Client: The target is a PadR family transcriptional regulator from Micrococcales: MLPLVVLQLIQQEESYGYELVERLTALDLEVSTGLVYPVLNRLERDSLVTTFSRSSPSGPPRKYFALTDAGEIALAVARHQWEQTATAVSEAIELERQ

The starting antibody Fv is: VH: EVQLVESGGGLVKPGGSLKLSCTASGFTFSDYDMSWVRQTPEKRLEWVAFIENKDGKTYYPDTVKGRFTISRDNAENTLYLQMSSLKSEDTAIYYCARGGMDGLDYWGLGTTLTVSS VL: DIQMTQSPSSLSASLGGRVTITCKASQDVDNDLAWYQHKPGKGPRLLIHYTSLREPGIPSRFSGSGSGRDYSFSISNLEPEDVATYYCLQTFGSYSFGAGTKLELK

Backbone model:
């Protein structure tokens, strides 16, 4: 679930787009800018993340992403749903062993 | 597909004014920063103006600051460049460019401004 | 402002060959360095951003590397469609382009 992982990583540390691709790759998720950037655009459109700048005021800044209050809530909900799914999958696998 | 179509170029005398337009399609215009970049007759590329999607903050190099104004109309999917106090050095092809996370990722075909006596 | 010194200004190379273009920044640009291809009558095309990341659809024969102030762009297995002018762009602060490199095939 790419949106969940993206929200989780941003909650842990504010990031710019390329940095997120590197962080996802470090988790062995086979992702590209073509997969991650549309997710970031949608999260920003839905007001789950916001952007801010850390570069010189004289030129266009490097954009970083941070969670909004709504984004924190969405992350909590998505983590709970994932935990329920993981439990159900584990139970299904245990039934096969029987 | 992303399309950016510039218009409004022409011949202007020094000291004159001109407004360029760029109509965008194929993407949600309001989600993207936008920029103007020009190519001089010497084939150099020069960044001219940048406008953010959220706050509408604008940025200019010193060469045009005070003379050029970038603006956008998100309802019309249109980017503008108002130019005044034009100089012969402003003669160029002017490109509209989209500011994505990969940088200036899509560009139009350009519109030509000639500033000549 | 950050000055970008791009070398060489022009290249002539054979089909199937390899070329390398360099850009040196007047200060550290923290890998915020892109490479563009520009053909007459068209808008510039983004090939590589953040030093080495190829845009979707860009062949692997295009590559970029570097850090700090020193950046390189290479094209291997040159094809006729590679005839163009190439530019670097730093986006660390107040955007600035290299002067361009015109590539021709013999």
């Amino acid at each position: 679930m790419l949106p969940l992982v993206v929200l989780q990583l941003i909650q842990q540390e504010e990031s710019y787009g390329y940095e997120l691709v590197e962080r996802l790759t470090a988790l062995d998720l086979e992702v590209s800018t073509g997969l991650v950037y549309p997710v970031l655009n949608r999260l920003e459109r839905d007001s789950l993340v916001t952007t801010f700048s850390r570069s010189s005021p004289s030129g266009p800044p490097r954009k970083y992403f941070a969670l909004t209050d709504a984004g924190e809530i969405a992350l909590a909900v998505a983590r709970h749903q994932w935990e329920q799914t993981a439990t159900a999958v584990s139970e299904a696998i245990e039934l096969e062993r029987q | 597909e992303v399309q950016l179509v510039e218009s409004g170029g022409g011949l202007v005398k020094p000291g004159g004014s001109l407004k360029l337009s760029c109509t965008a399609s194929g993407f949600t215009f309001s989600d993207y920063d936008m920029s103007w970049v020009r190519q001089t007759p010497e084939k150099r590329l020069e960044w001219v103006a940048f406008i953010e999607n959220k706050d509408g903050k604008t940025y200019y190099p010193d060469t045009v600051k005070g003379r050029f104004t970038i603006s956008r109309d998100n309802a019309e999917n249109t980017l503008y460049l108002q130019m005044s106090s034009l100089k012969s050095e402003d003669t160029a092809i002017y490109y509209c460019a989209r500011g994505g996370m990969d940088g200036l990722d899509y560009w139009g075909l350009g519109t030509t401004l000639t500033v000549s006596s | 402002d950050i000055q970008m010194t791009q070398s060489p200004s022009s290249l002539s190379a054979s089909l199937g060959g390899r070329v390398t273009i360099t850009c040196k920044a007047s200060q550290d640009v923290d890998n915020d360095l892109a490479w563009y291809q520009h053909k007459p009558g068209k808008g510039p095309r983004l090939l590589i951003h953040y030093t080495s990341l190829r845009e979707p659809g860009i062949p692997s024969r295009f590559s970029g590397s570097g850090s700090g102030r020193d950046y390189s762009f290479s094209i291997s297995n040159l094809e006729p469609e590679d005839v163009a002018t190439y530019y670097c762009l730093q986006t660390f602060g107040s955007y600035s382009f290299g002067a361009g490199t015109k590539l021709e095939l013999k």

Which site are we discussing?

Consultant: A target surface spanning helical residues such as Tyr18, Tyr37, Glu44 and Arg45, the loop from Pro57 to Lys63, and Phe65 on a strand. Antibody residues are labelled heavy or light and numbered sequentially along each chain. All structures and binding outcomes here come from computed models of the complex, not measurements.

Client: Is heavy D33A predicted to make the binder stickier?

Consultant: No, less sticky. It removes a negative charge from CDR-H1, but neither the start nor the variant docks reliably, so contacts cannot explain the drop.

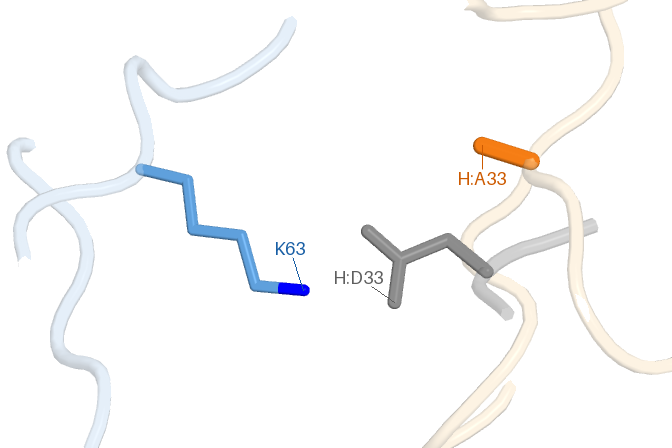
Heavy D33A near target Lys63, with the old side chain gray, the new one orange and target residues blue. Only one of the repeated predictions is pictured each time, with dashes for its possible hydrogen bonds; the text follows the consensus of the predictions, so the two can differ.

Client: Is light D30L a predicted improvement or a regression?

Consultant: A regression. A hydrophobic side chain replaces an acid in CDR-L1, and the binder's placement stays uncertain.

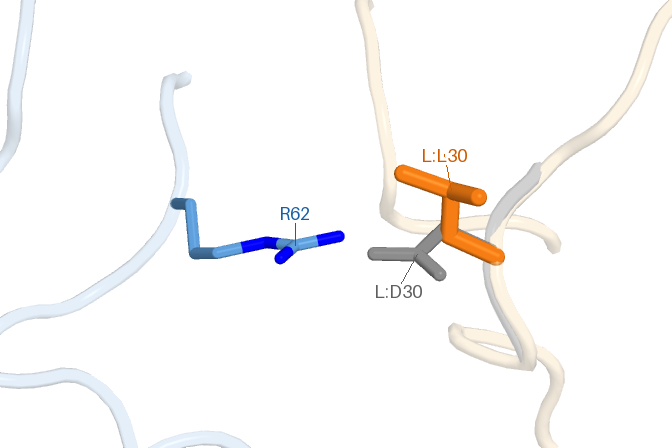
Light D30L near target Arg62, with the old binder overlaid on the new pose.

Client: Is heavy E52R predicted to bind better?

Consultant: No, worse. This reverses a charge in CDR-H2, with no dependable pose on either side to interpret.

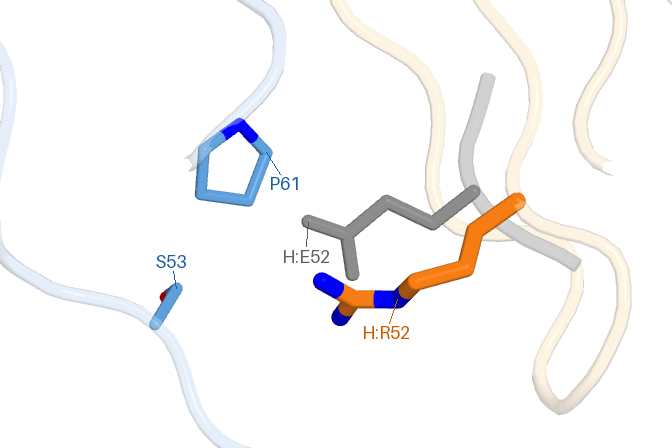
Heavy E52R with target Ser53 and Pro61.

Client: Should heavy Y59K be stickier?

Consultant: No, it is modelled as less sticky. CDR-H2 trades an aromatic ring for a flexible, positive side chain, and docking remains unresolved.

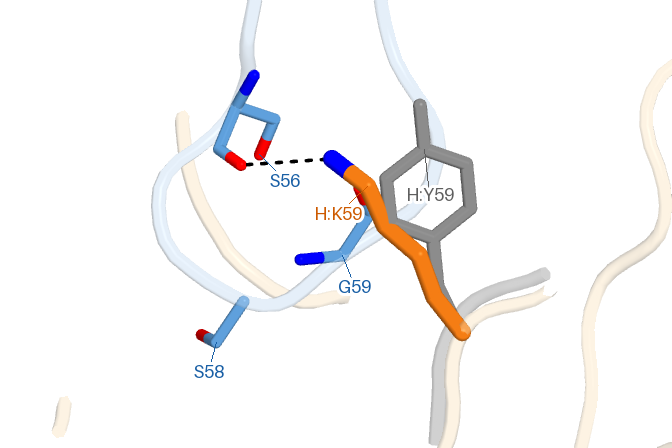
Heavy Y59K with target Ser56, Ser58 and Gly59, the old binder overlaid on the new pose.

Client: Does light D30S improve or worsen predicted binding?

Consultant: It worsens it, again without a trustworthy pose. Small, polar serine and greasy leucine both trail aspartate, hinting that the charge matters.

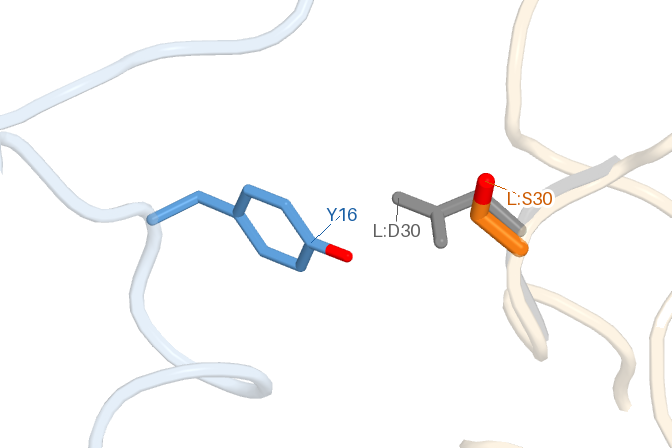
Light D30S near target Tyr16, with the old binder overlaid on the new pose.

Client: Is heavy Y32M the better binder in the models?

Consultant: No, worse. Methionine gives up a ring and hydroxyl in CDR-H1, but the complex is too uncertain to show why that costs anything.

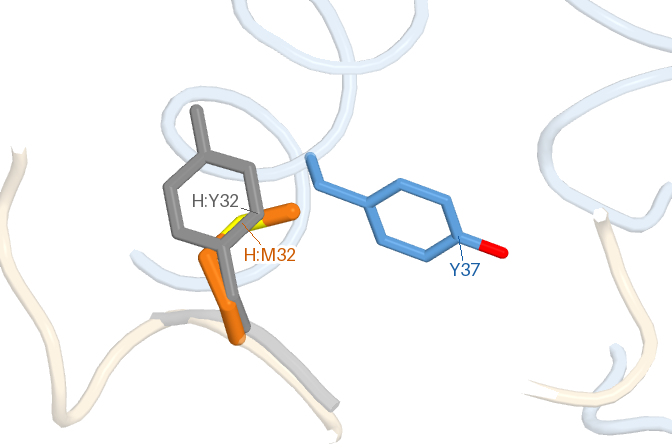
Heavy Y32M near target Tyr37, with the old binder overlaid on the new pose.

Client: Would heavy M101V make it stickier?

Consultant: No, less sticky by prediction. Valine shortens this CDR-H3 side chain, and there is still no settled pose. The start remains the best design so far.

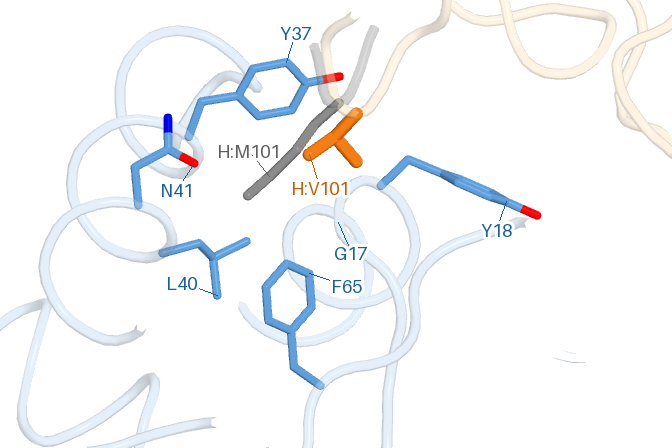
Heavy M101V with target Gly17, Tyr18, Tyr37, Leu40, Asn41 and Phe65.

Client: In predicted binding, is heavy D55G a step forward or back?

Consultant: A large step forward, and it carries on as the best design so far. The binder now takes a defined pose, yet heavy Gly55 has no persistent contact with the target. The benefit is presumably indirect: glycine may let CDR-H2 turn more easily, or removing the acid may ease repulsion from the target.

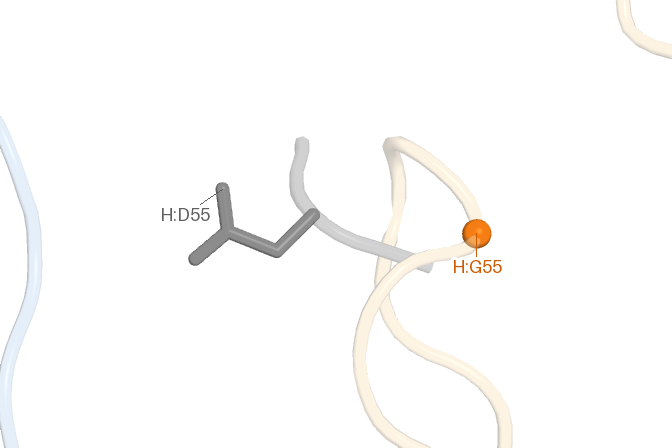
Heavy D55G, with the old binder overlaid on the new pose and no target residue close enough to draw.

Client: Is adding heavy G100I predicted to give a better binder?

Consultant: Yes, better, so it is kept. The glycine in CDR-H3 had no lasting contact, and isoleucine only grazes target Tyr37. More happens around it: heavy Asp102 gains a hydrogen bond to that tyrosine, and light Leu53 settles against target Tyr18. Meanwhile Tyr18 loses its hydrogen bonds to the heavy Met101 backbone and light His49, along with its packing against that histidine. Isoleucine may act mainly by reshaping the loop.

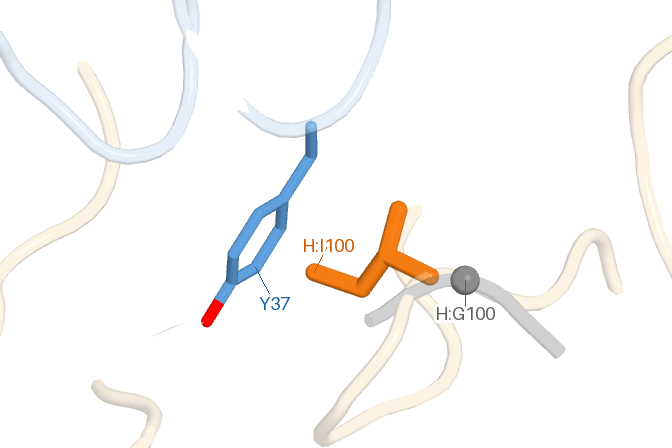
Heavy G100I beside target Tyr37.

Client: Is heavy K54Q expected to be stickier?

Consultant: No, less sticky than the best design so far. The CDR-H2 lysine hydrogen-bonds to the backbone of target Glu44, while the shorter, neutral glutamine holds on to nothing. Heavy Asp102 also loses its bond and packing with target Tyr37, and heavy Met101 leaves target Phe65. New contacts appear, from the heavy Asp31 backbone to target Asn41, heavy Tyr32 to target Tyr37 and heavy Met101 to target Gly17, but apparently do not compensate.

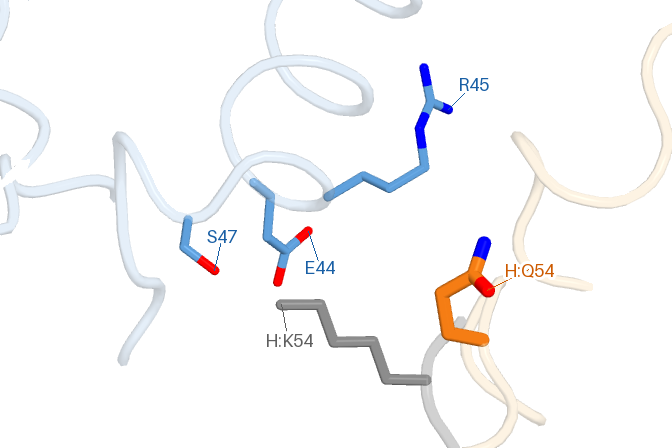
Heavy K54Q with target Glu44, Arg45 and Ser47.

Client: Is heavy N53R a gain or a loss in predicted binding?

Consultant: A large loss. The CDR-H2 asparagine hydrogen-bonds to target Glu44, and with arginine the pose becomes unreliable. Although a positive charge seems a natural partner for glutamate, arginine may be too long for the space.

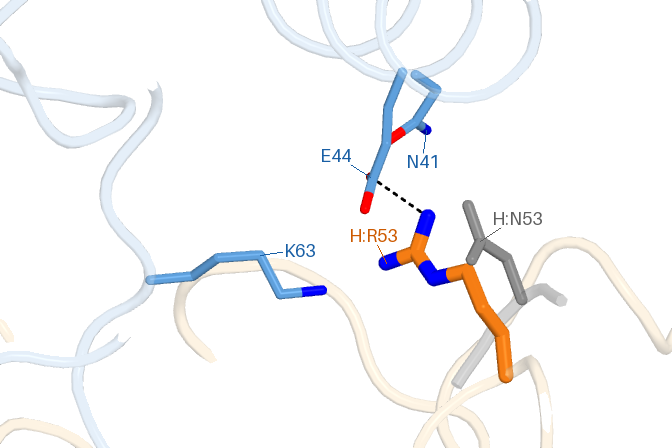
Heavy N53R with target Asn41, Glu44 and Lys63.

Client: Does heavy D31N come out ahead in the predictions?

Consultant: No, far behind. This CDR-H1 aspartate lies against target Arg45 and forms a salt bridge with it. Asparagine has nearly the same shape, yet the binder no longer docks convincingly, which points to the missing charge.

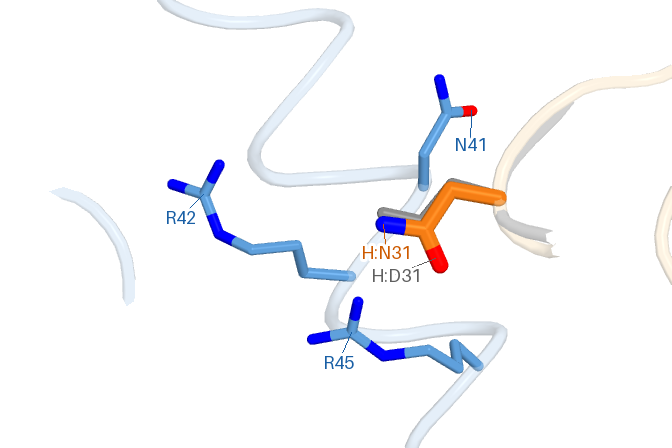
Heavy D31N with target Asn41, Arg42 and Arg45, the variant overlaid on the earlier design's pose.

Client: Does light L53V make the modelled binder stickier?

Consultant: Yes, stickier, and it joins the best design so far. Leucine and valine both rest against target Tyr18 from CDR-L2, so the contacts do not explain the gain. The smaller side chain may simply fit the ring more comfortably.

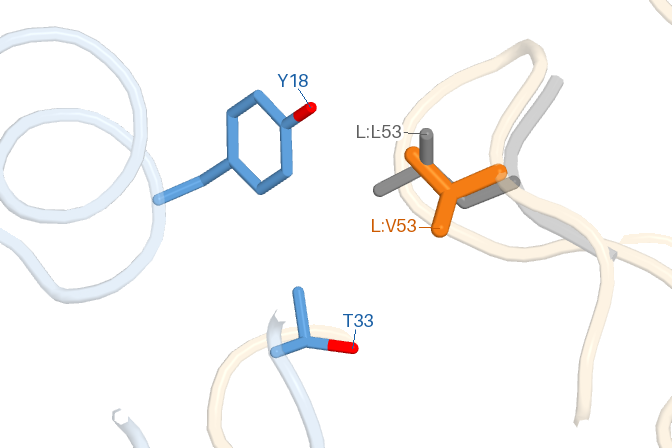
Light L53V with target Tyr18 and Thr33.

Client: Is light D30N an improvement or a regression in the models?

Consultant: A large regression. The aspartate packs against target Arg62, forms a salt bridge with it and adds a hydrogen bond through its own backbone. With asparagine, confidence in the pose collapses. Leucine and serine also remove the charge, so all three results suggest this position needs its acid.

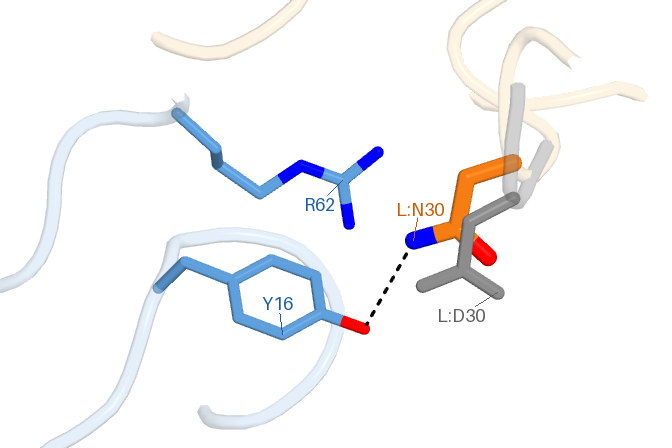
Light D30N with target Tyr16 and Arg62.

Client: Is heavy D102Q predicted to be the better binder?

Consultant: No, much worse. The CDR-H3 aspartate packs and hydrogen-bonds with target Tyr37, whereas glutamine lies against target Arg62 in a shifted pose. Heavy Met101 picks up target Tyr18 and Thr33, and light His49 bonds to Tyr18. But heavy Asp31 loses its packing on target Arg45, heavy Trp47 leaves target Gly59, and heavy Asn53 loses its bond to target Glu44. The short acid probably helps keep the heavy chain in register.

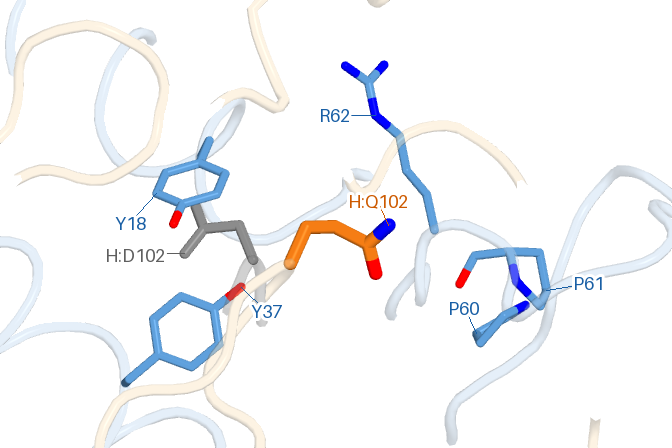
Heavy D102Q with target Tyr18, Tyr37, Pro60, Pro61 and Arg62.

Client: Which design is best overall?

Consultant: Heavy D55G+G100I with light L53V, which has a confidently modelled interface and is predicted to bind far better than the start: VH: EVQLVESGGGLVKPGGSLKLSCTASGFTFSDYDMSWVRQTPEKRLEWVAFIENKGGKTYYPDTVKGRFTISRDNAENTLYLQMSSLKSEDTAIYYCARGIMDGLDYWGLGTTLTVSS VL: DIQMTQSPSSLSASLGGRVTITCKASQDVDNDLAWYQHKPGKGPRLLIHYTSVREPGIPSRFSGSGSGRDYSFSISNLEPEDVATYYCLQTFGSYSFGAGTKLELK

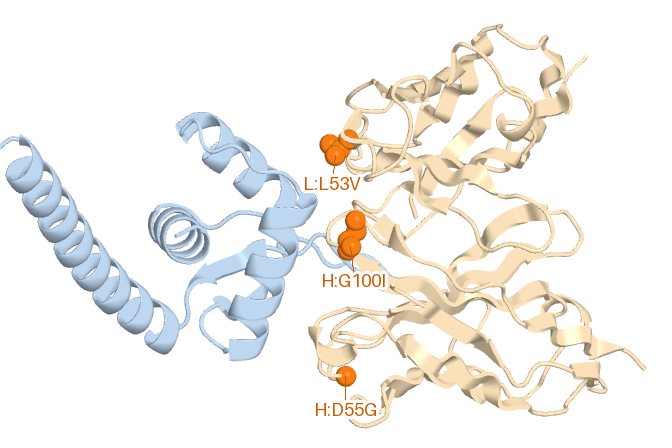
The final complex, with the target pale blue, the binder pale orange and side chains that differ from the start as orange spheres.

Client: What does this target want from a binder?

Consultant: The predictions favor acids facing its basic residues: heavy Asp31 at target Arg45, heavy Asp33 at target Lys63, and light Asp30 and Asp32 at target Arg62. They also favor hydrogen bonds from heavy Asn53 and Lys54 to target Glu44, and from heavy Asp102 to target Tyr37.

Hydrophobic packing completes the modelled interface. Heavy Met101 reaches target Tyr37, Leu40 and Phe65, while light Tyr50 and compact light Val53 cover target Tyr18. Aromatic heavy Trp47, Phe50 and Tyr59 and light Tyr95 surround target Pro60, and light Phe92 and Ser94 bond to that loop backbone to backbone. Glycine at heavy 55 and isoleucine at heavy 100 seem to help indirectly.

The models argue against neutralizing the interface acids, even with similar amides, putting a long arginine at heavy 53, or shortening heavy Lys54 or Met101.